The target is a DUF2384 domain-containing protein from Microvirga.

Target sequence: MSAAPAASIQSHDAAIVAKAVSRAAERLGLPGKVLGATIGLSEPSISRLKKGSYVLAPDSKSFELAILFLRAYRSLDAIVGGDATVAGRWLNSFNTALNARPVDAIQRITGLYQIIEYLDSRRAPL

Starting binder: EEIELSPEEKEDMARFLRIFDKYFPGAFYAEFERGNNPFATSDELREEAARASGSEKEQYLELYPEYYARFLRELLGDDDDEQ

This is the structural model for those sequences.
Amino acid sequence: MSAAPAASIQSHDAAIVAKAVSRAAERLGLPGKVLGATIGLSEPSISRLKKGSYVLAPDSKSFELAILFLRAYRSLDAIVGGDATVAGRWLNSFNTALNARPVDAIQRITGLYQIIEYLDSRRAPL
Amino acid sequence: EEIELSPEEKEDMARFLRIFDKYFPGAFYAEFERGNNPFATSDELREEAARASGSEKEQYLELYPEYYARFLRELLGDDDDEQ
């Protein structure tokens, strides 16, 4: 099998990640501004991402941040048993271990890493 | 209703996991090993997940098909007619 053109392979991966990010943010109730700050995209780019018209290039920093965001989402979803309402409440409540609301911390890459580490270390309901 | 994952969904899941593993090697398996999945409510399933390793990872995915089907459909499923 010859390597498919890089754009073709990147388009499929980009589409999968873009769809997952958009859906995860919607389930969590994250405003577009927050998601944009989390993965390094402007609000218009987030709007295009949700419509499927923004190409999230796999070699971009935004793609890497999107994957990191999805890691956080996966961990949170597992803890709350798929209850998006509980997950959203956790994001908007001050967390003493993070010294921040997770919805605020997630907008900085250091805060996103702290959230992932926090979630991976805990299994109790939020 | 009997088919929880279509062939396309299984392919998308496999590709998603490959992408995820590229950036976070072993992170998906670490969750299995630690038993972080709240849907592992039976002691049998939780113990199987905690012991999963190497070639047993495919068996773990077989033990939790409804969780992965729900997760995949929520993030990757075809919901175009819900607009």

Every structure and outcome here is a computed prediction, with no experiment to confirm it.

## Candidate 1

Q: What do F16S and Y23F do in the binder's first helix?

A: The starting binder, the first parent, has no reliable placement on the target, so its contacts are unknown. Predicted binding is weaker. The candidate is also poorly placed, leaving the cause unclear.

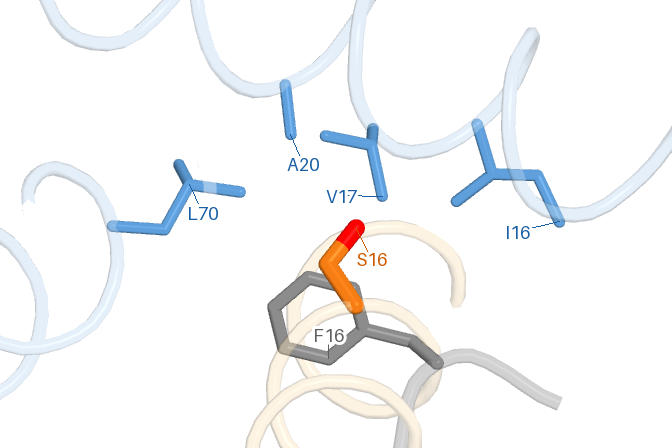
F16S with target I16, V17, A20 and L70; the old side chain is gray, the new one orange and target residues blue. Dashes in these pictures mark polar contacts in a single prediction; the discussion ignores those that don't recur across predictions.

## Candidate 2

Q: What about R70L and F71Y in the binder's fourth helix?

A: These remove a charge and add a hydroxyl, and predicted affinity falls. Neither model is certain enough to show why.

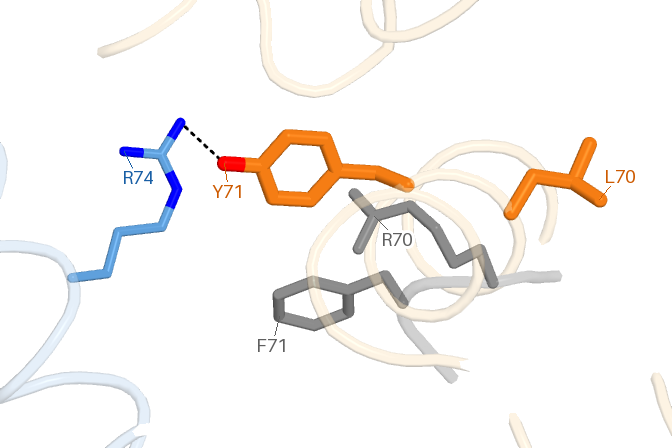
R70L and F71Y with target R74, the parent overlaid on the candidate's pose.

## Candidate 3

Q: How does F71Y fare alongside D12T in the first helix?

A: The modelled interaction gets weaker, again without dependable contacts. F71Y is never tested alone, so its share is unknown.

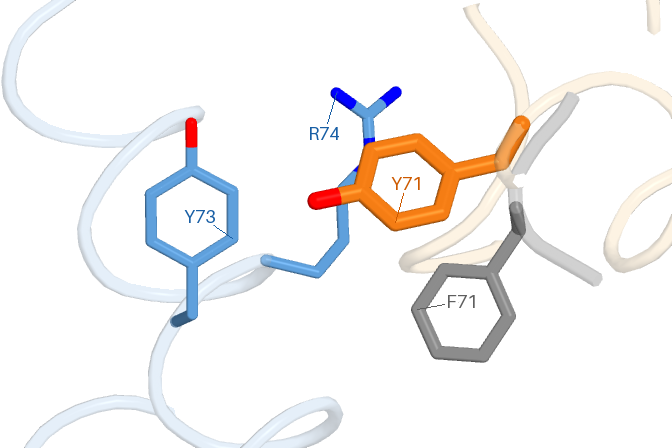
F71Y with target Y73 and R74.

## Candidate 4

Q: What if F28S and E31T put small polar residues in the second helix?

A: Predicted binding weakens. Placement stays uncertain, so contacts offer no explanation.

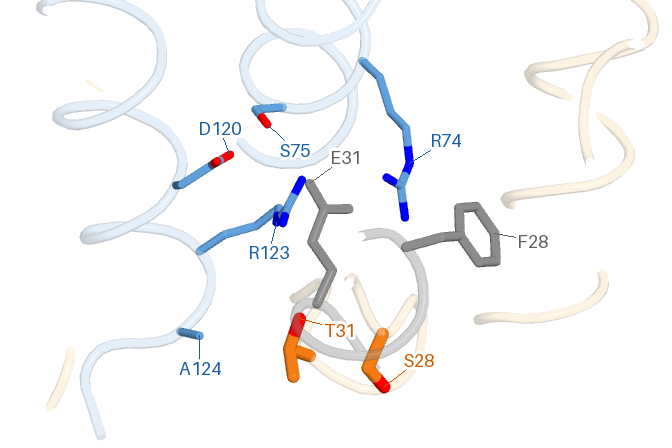
F28S and E31T with target R74, S75, D120, R123 and A124.

## Candidate 5

Q: What follows from R15M in the first helix and G77A in the tail loop?

A: Predicted affinity drops, with no trustworthy interface to interpret. The starting binder remains the parent.

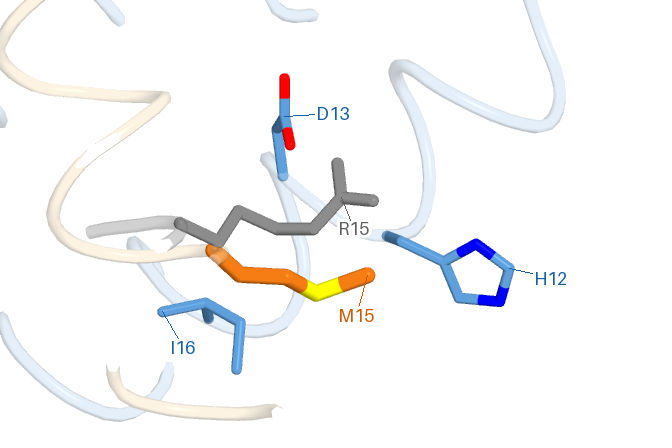
R15M with target H12, D13 and I16.

## Candidate 6

Q: What does F24Q do in the loop after the first helix?

A: Binder F24 has no established contacts. The modelled interaction gets stronger, and this candidate becomes the parent. The binder now has a defined position, with Q24 lying against target R71 and hydrogen bonding to it. An amide can accept a hydrogen bond from arginine, which probably explains its advantage over the ring.

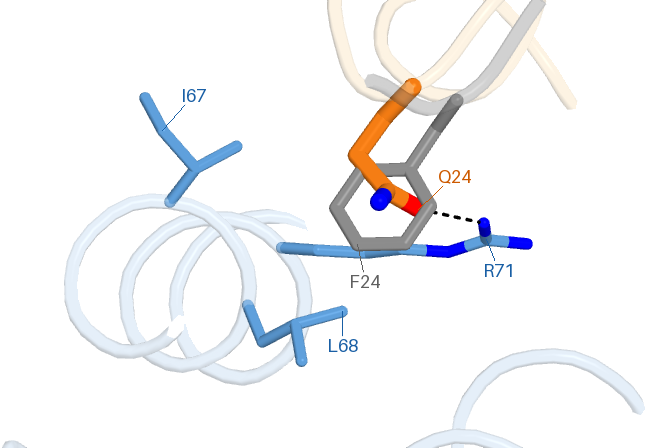
F24Q with target I67, L68 and R71.

## Candidate 7

Q: What happens when Y23F is paired with A27F in the second helix?

A: Binder Y23 touches target F63 and I67 and hydrogen bonds to the backbone of P58. Binder A27 touches target R71, and its backbone bonds to R123.

Predicted affinity rises, and both mutations are kept. F23 loses its hydrogen bond but adds target E64, while F27 rests against target R71 and R74 without the R123 bond. Binder F20 also reaches target I67, though binder F28 loses its backbone bonds. Broader packing may outweigh the lost bonds, but neither mutation can be credited alone.

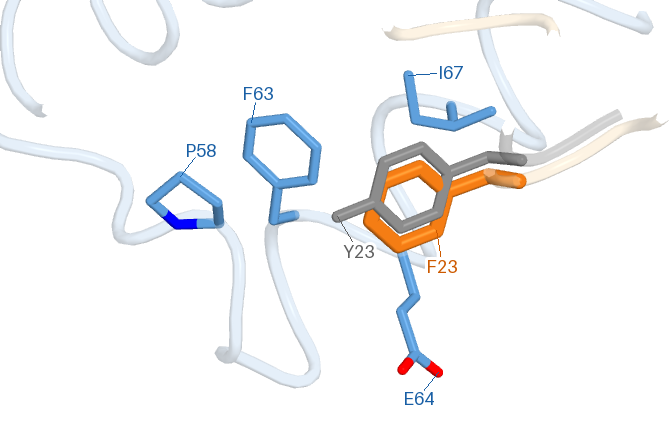
Y23F with target P58, F63, E64 and I67.

## Candidate 8

Q: How do L76F and G77A act where the fourth helix meets the tail?

A: Binder L76 touches target I16 and A20, with a backbone hydrogen bond to K19. Binder G77's backbone bonds to target K19 and R23.

Predicted binding is weaker. F76 adds packing against target K19, but A77 has no lasting contact. The lost bonds may need a backbone shape that glycine adopts more easily.

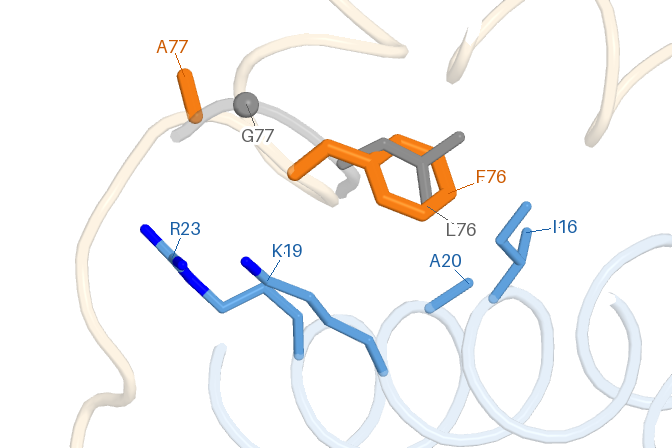
L76F and G77A with target I16, K19, A20 and R23.

## Candidate 9

Q: What about L76F with L5P in the opening loop and N36M in the second helix?

A: Of the old residues, only L76 consistently meets the target, at I16, K19 and A20. Predicted affinity falls. F76 covers those three but loses the backbone bond, and M36 touches target R123. Binder D12 also loses its hydrogen bond to target H12. Such losses may outweigh the added packing.

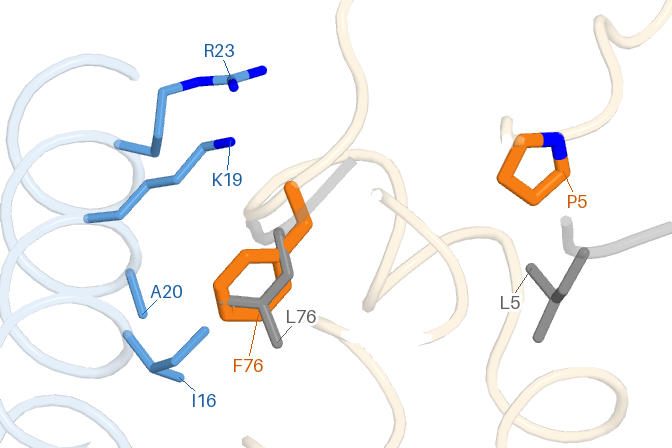
L76F and L5P with target I16, K19, A20 and R23.

## Candidate 10

Q: What does the charge reversal R46E do in the third helix?

A: Binder R46 forms a salt bridge with target D120 but sits near the positive target R71. The modelled interaction gets much weaker, and the binder's placement becomes uncertain. Glutamate would replace attraction to D120 with repulsion, which likely costs more than any relief near R71.

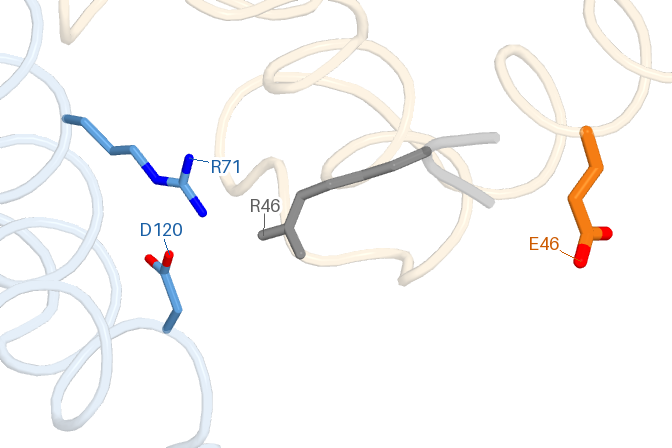
R46E with target R71 and D120, overlaid on the parent's pose.

## Candidate 11

Q: How does L76F fare with G35A in the second helix?

A: Binder G35 has no regular target partner, while L76 meets target I16, K19 and A20. Predicted affinity falls sharply. F76 still touches I16 and A20, but its bond to K19 disappears, as does binder D12's to target H12. These changes hardly explain so large a drop.

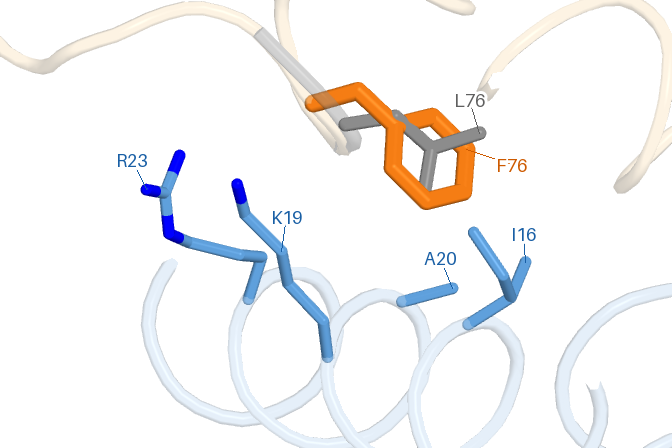
L76F with target I16, K19, A20 and R23.

## Candidate 12

Q: What comes of K22R in the first helix, E48I in the third and G77A?

A: Among these, only binder G77 holds the target, through K19 and R23. Predicted binding is far weaker, with no dependable arrangement of the complex. Losing glycine is again a possible cause, though it is not isolated.

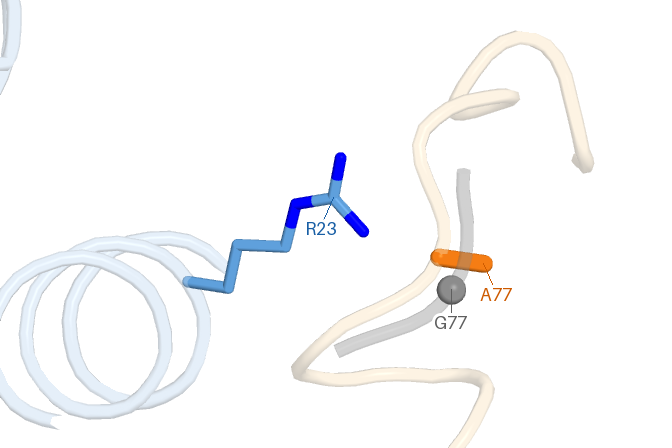
G77A with target R23.

## Candidate 13

Q: What if D12W and G77K introduce larger side chains?

A: Binder D12 hydrogen bonds to target H12, and binder G77 to target K19 and R23. The modelled interaction weakens greatly, and new contacts cannot be assigned. Tryptophan may crowd the interface, or lysine may reshape the tail and repel the nearby positive residues.

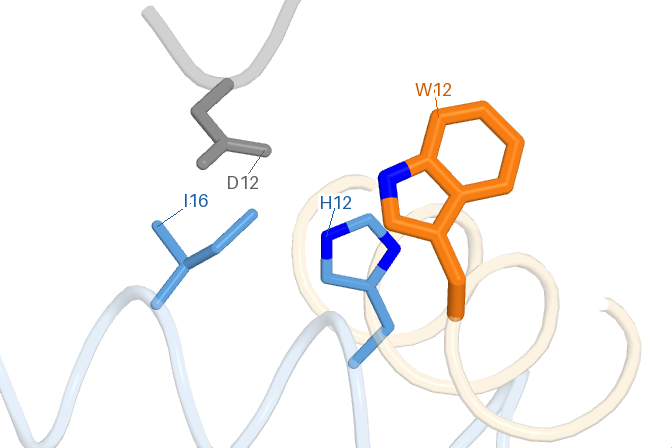
D12W with target H12 and I16, overlaid on the parent's pose.

## Candidate 14

Q: What do A14L, D43E and G54P do in the first, third and fourth helices?

A: None of the old residues has a persistent target contact. Predicted binding is stronger, and all three mutations carry forward. The new residues make no such contact either, and binder D12 loses its bond to target H12. Contacts do not explain the gain; a steadier binder fold is one possibility.

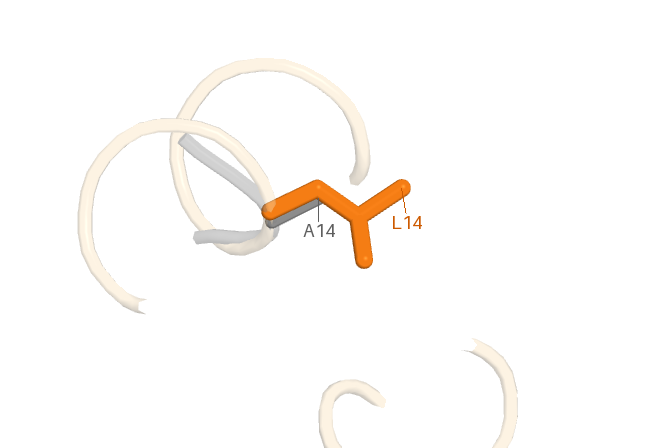
A14L, with no target residue near enough to draw.

## Candidate 15

Q: How do E74Y and L75N affect the fourth helix?

A: Binder E74 forms a salt bridge with target R27, near the negative D77. Binder L75 nestles among target A20, R23, A24 and Y73. Predicted affinity falls steeply, and the docking becomes unreliable. Removing a charge pair while making a hydrophobic contact polar is the likely cause.

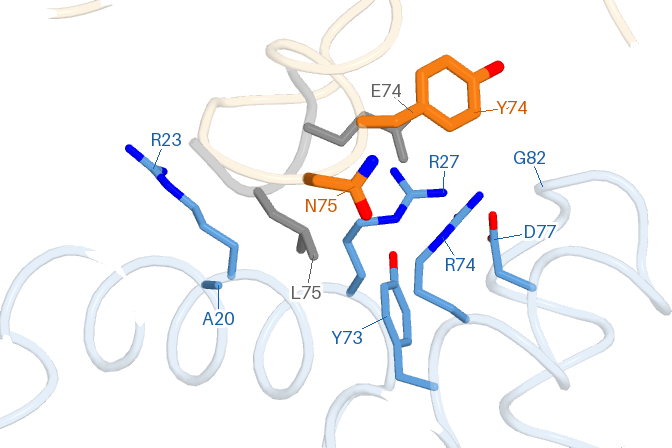
E74Y and L75N with target A20, R23, R27, Y73 and D77.

## Candidate 16

Q: What if G77D and D79Q shift a negative charge along the tail?

A: Binder G77's backbone bonds to target K19, which binder D79 only grazes. Predicted binding is much weaker, with no clear placement. Aspartate might seem suited to a nearby lysine, but glycine's flexibility may matter more.

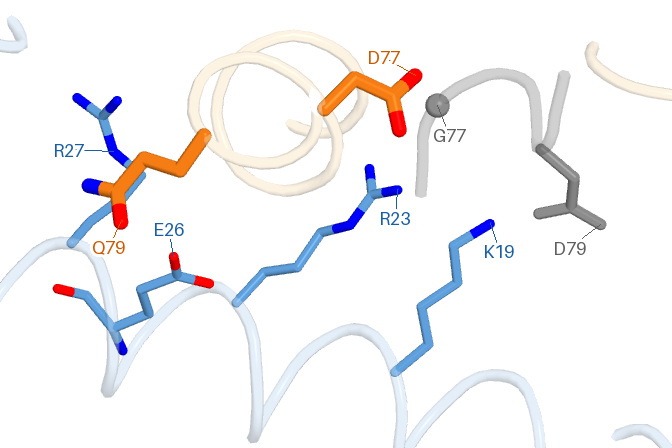
G77D and D79Q with target K19, R23, E26 and R27, overlaid on the parent's pose.

## Candidate 17

Q: What do F71H and L76V do in the fourth helix?

A: Binder F71 lies against target Y73 and R74, while binder L76 now makes only its backbone bond to target K19. The modelled interaction gets far weaker, leaving the interface undefined. Smaller side chains may fill the site poorly, and valine is less suited to a helix.

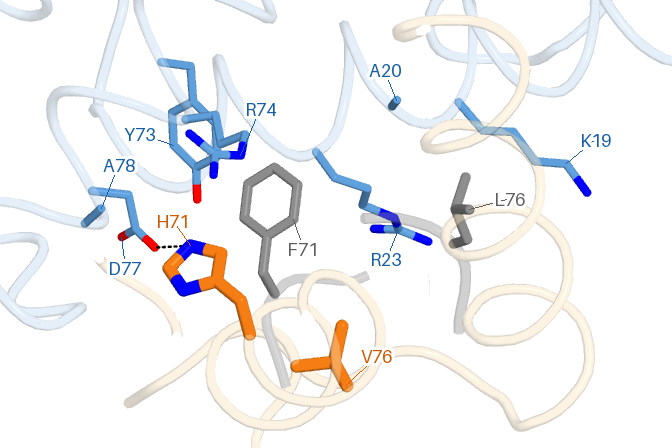
F71H and L76V with target K19, A20, R23, Y73 and R74.

## Candidate 18

Q: What about L76F with P65I, also in the fourth helix?

A: Binder P65 has no stable target contact, and L76 has its backbone bond to target K19. Predicted affinity rises, making this the parent. F76 trades that bond for packing against target I16, K19 and A20. Binder D12 and I19 also reach target I16, and binder E74's backbone bonds to target R23.

Similar F76 packing appears in earlier candidates with weaker predicted binding, so the gain probably depends on context. Removing proline may steady the helix, or the mutations from candidate 14 may contribute.

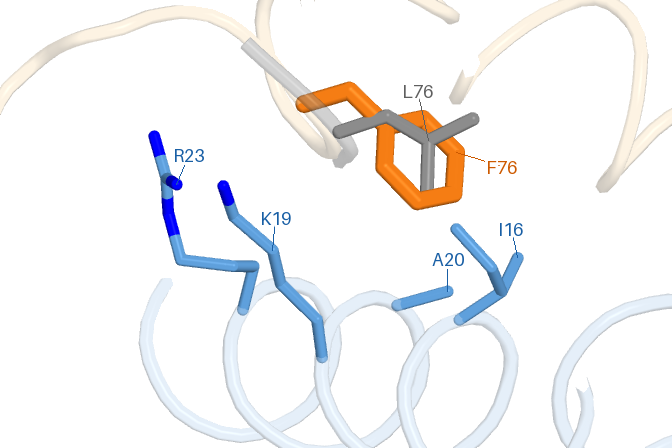
L76F with target I16, K19, A20 and R23.

## Candidate 19

Q: What follows from K10V in the first helix, R73H in the fourth and D80E in the tail?

A: Binder R73 just brushes target R23, and the other two have no lasting contact. Predicted binding is essentially unchanged, so the parent stays. The new residues are equally peripheral, which likely explains this, although binder R34 loses a hydrogen bond to target R123.

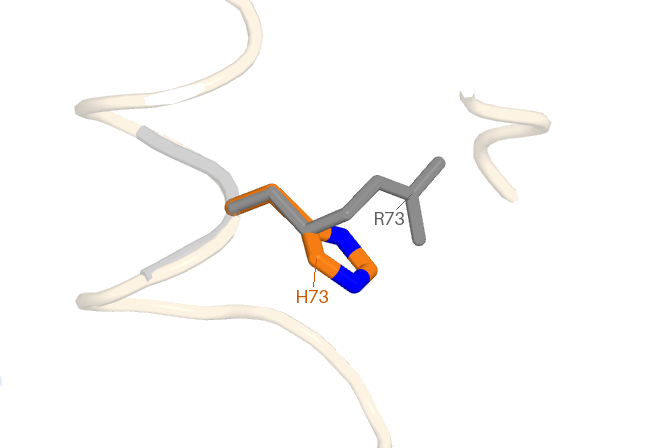
R73H, with no target residue near enough to draw.

## What the target wants

Candidate 18 is the best design, with far stronger predicted binding than the start. It carries A14L, Y23F, F24Q, A27F, D43E, G54P, P65I and L76F.

Final binder: EEIELSPEEKEDMLRFLRIFDKFQPGFFYAEFERGNNPFATSEELREEAARASPSEKEQYLELYIEYYARFLRELFGDDDDEQ

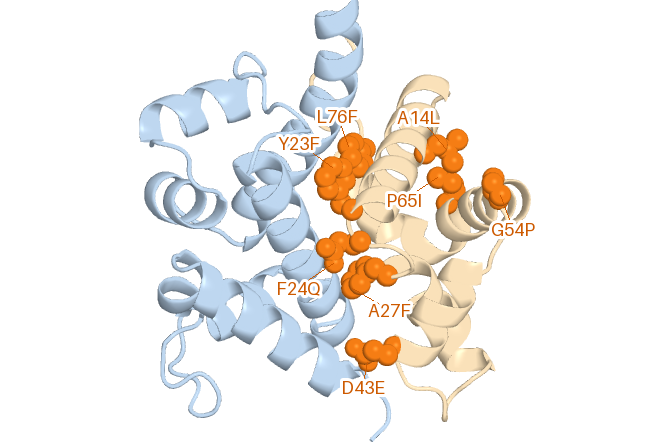
The final complex, with the target pale blue, the binder pale orange and mutated side chains as orange spheres.

The predictions favor a hydrophobic face built from the binder's first and fourth helices. Binder F16, I19, F20 and F23 cover a patch including target I16, V17, F63, I67 and L70. Binder F71 meets target Y73 and R74, while binder L75 and F76 gather around target A20. Phenylalanine at 76 is favored only in the final combination.

Around that face, the models favor partners for the target's arginines: an amide at binder 24 for R71, a ring at 27 against R71 and R74, and acids at 31 for R74 and R123 and at 74 for R27. Of these, only Q24 is isolated as a gain.

The predictions argue against glutamate at binder 46. Less directly, since those mutations come in groups, they also argue against replacing G77 or putting polar residues at binder 16, 71 and 75.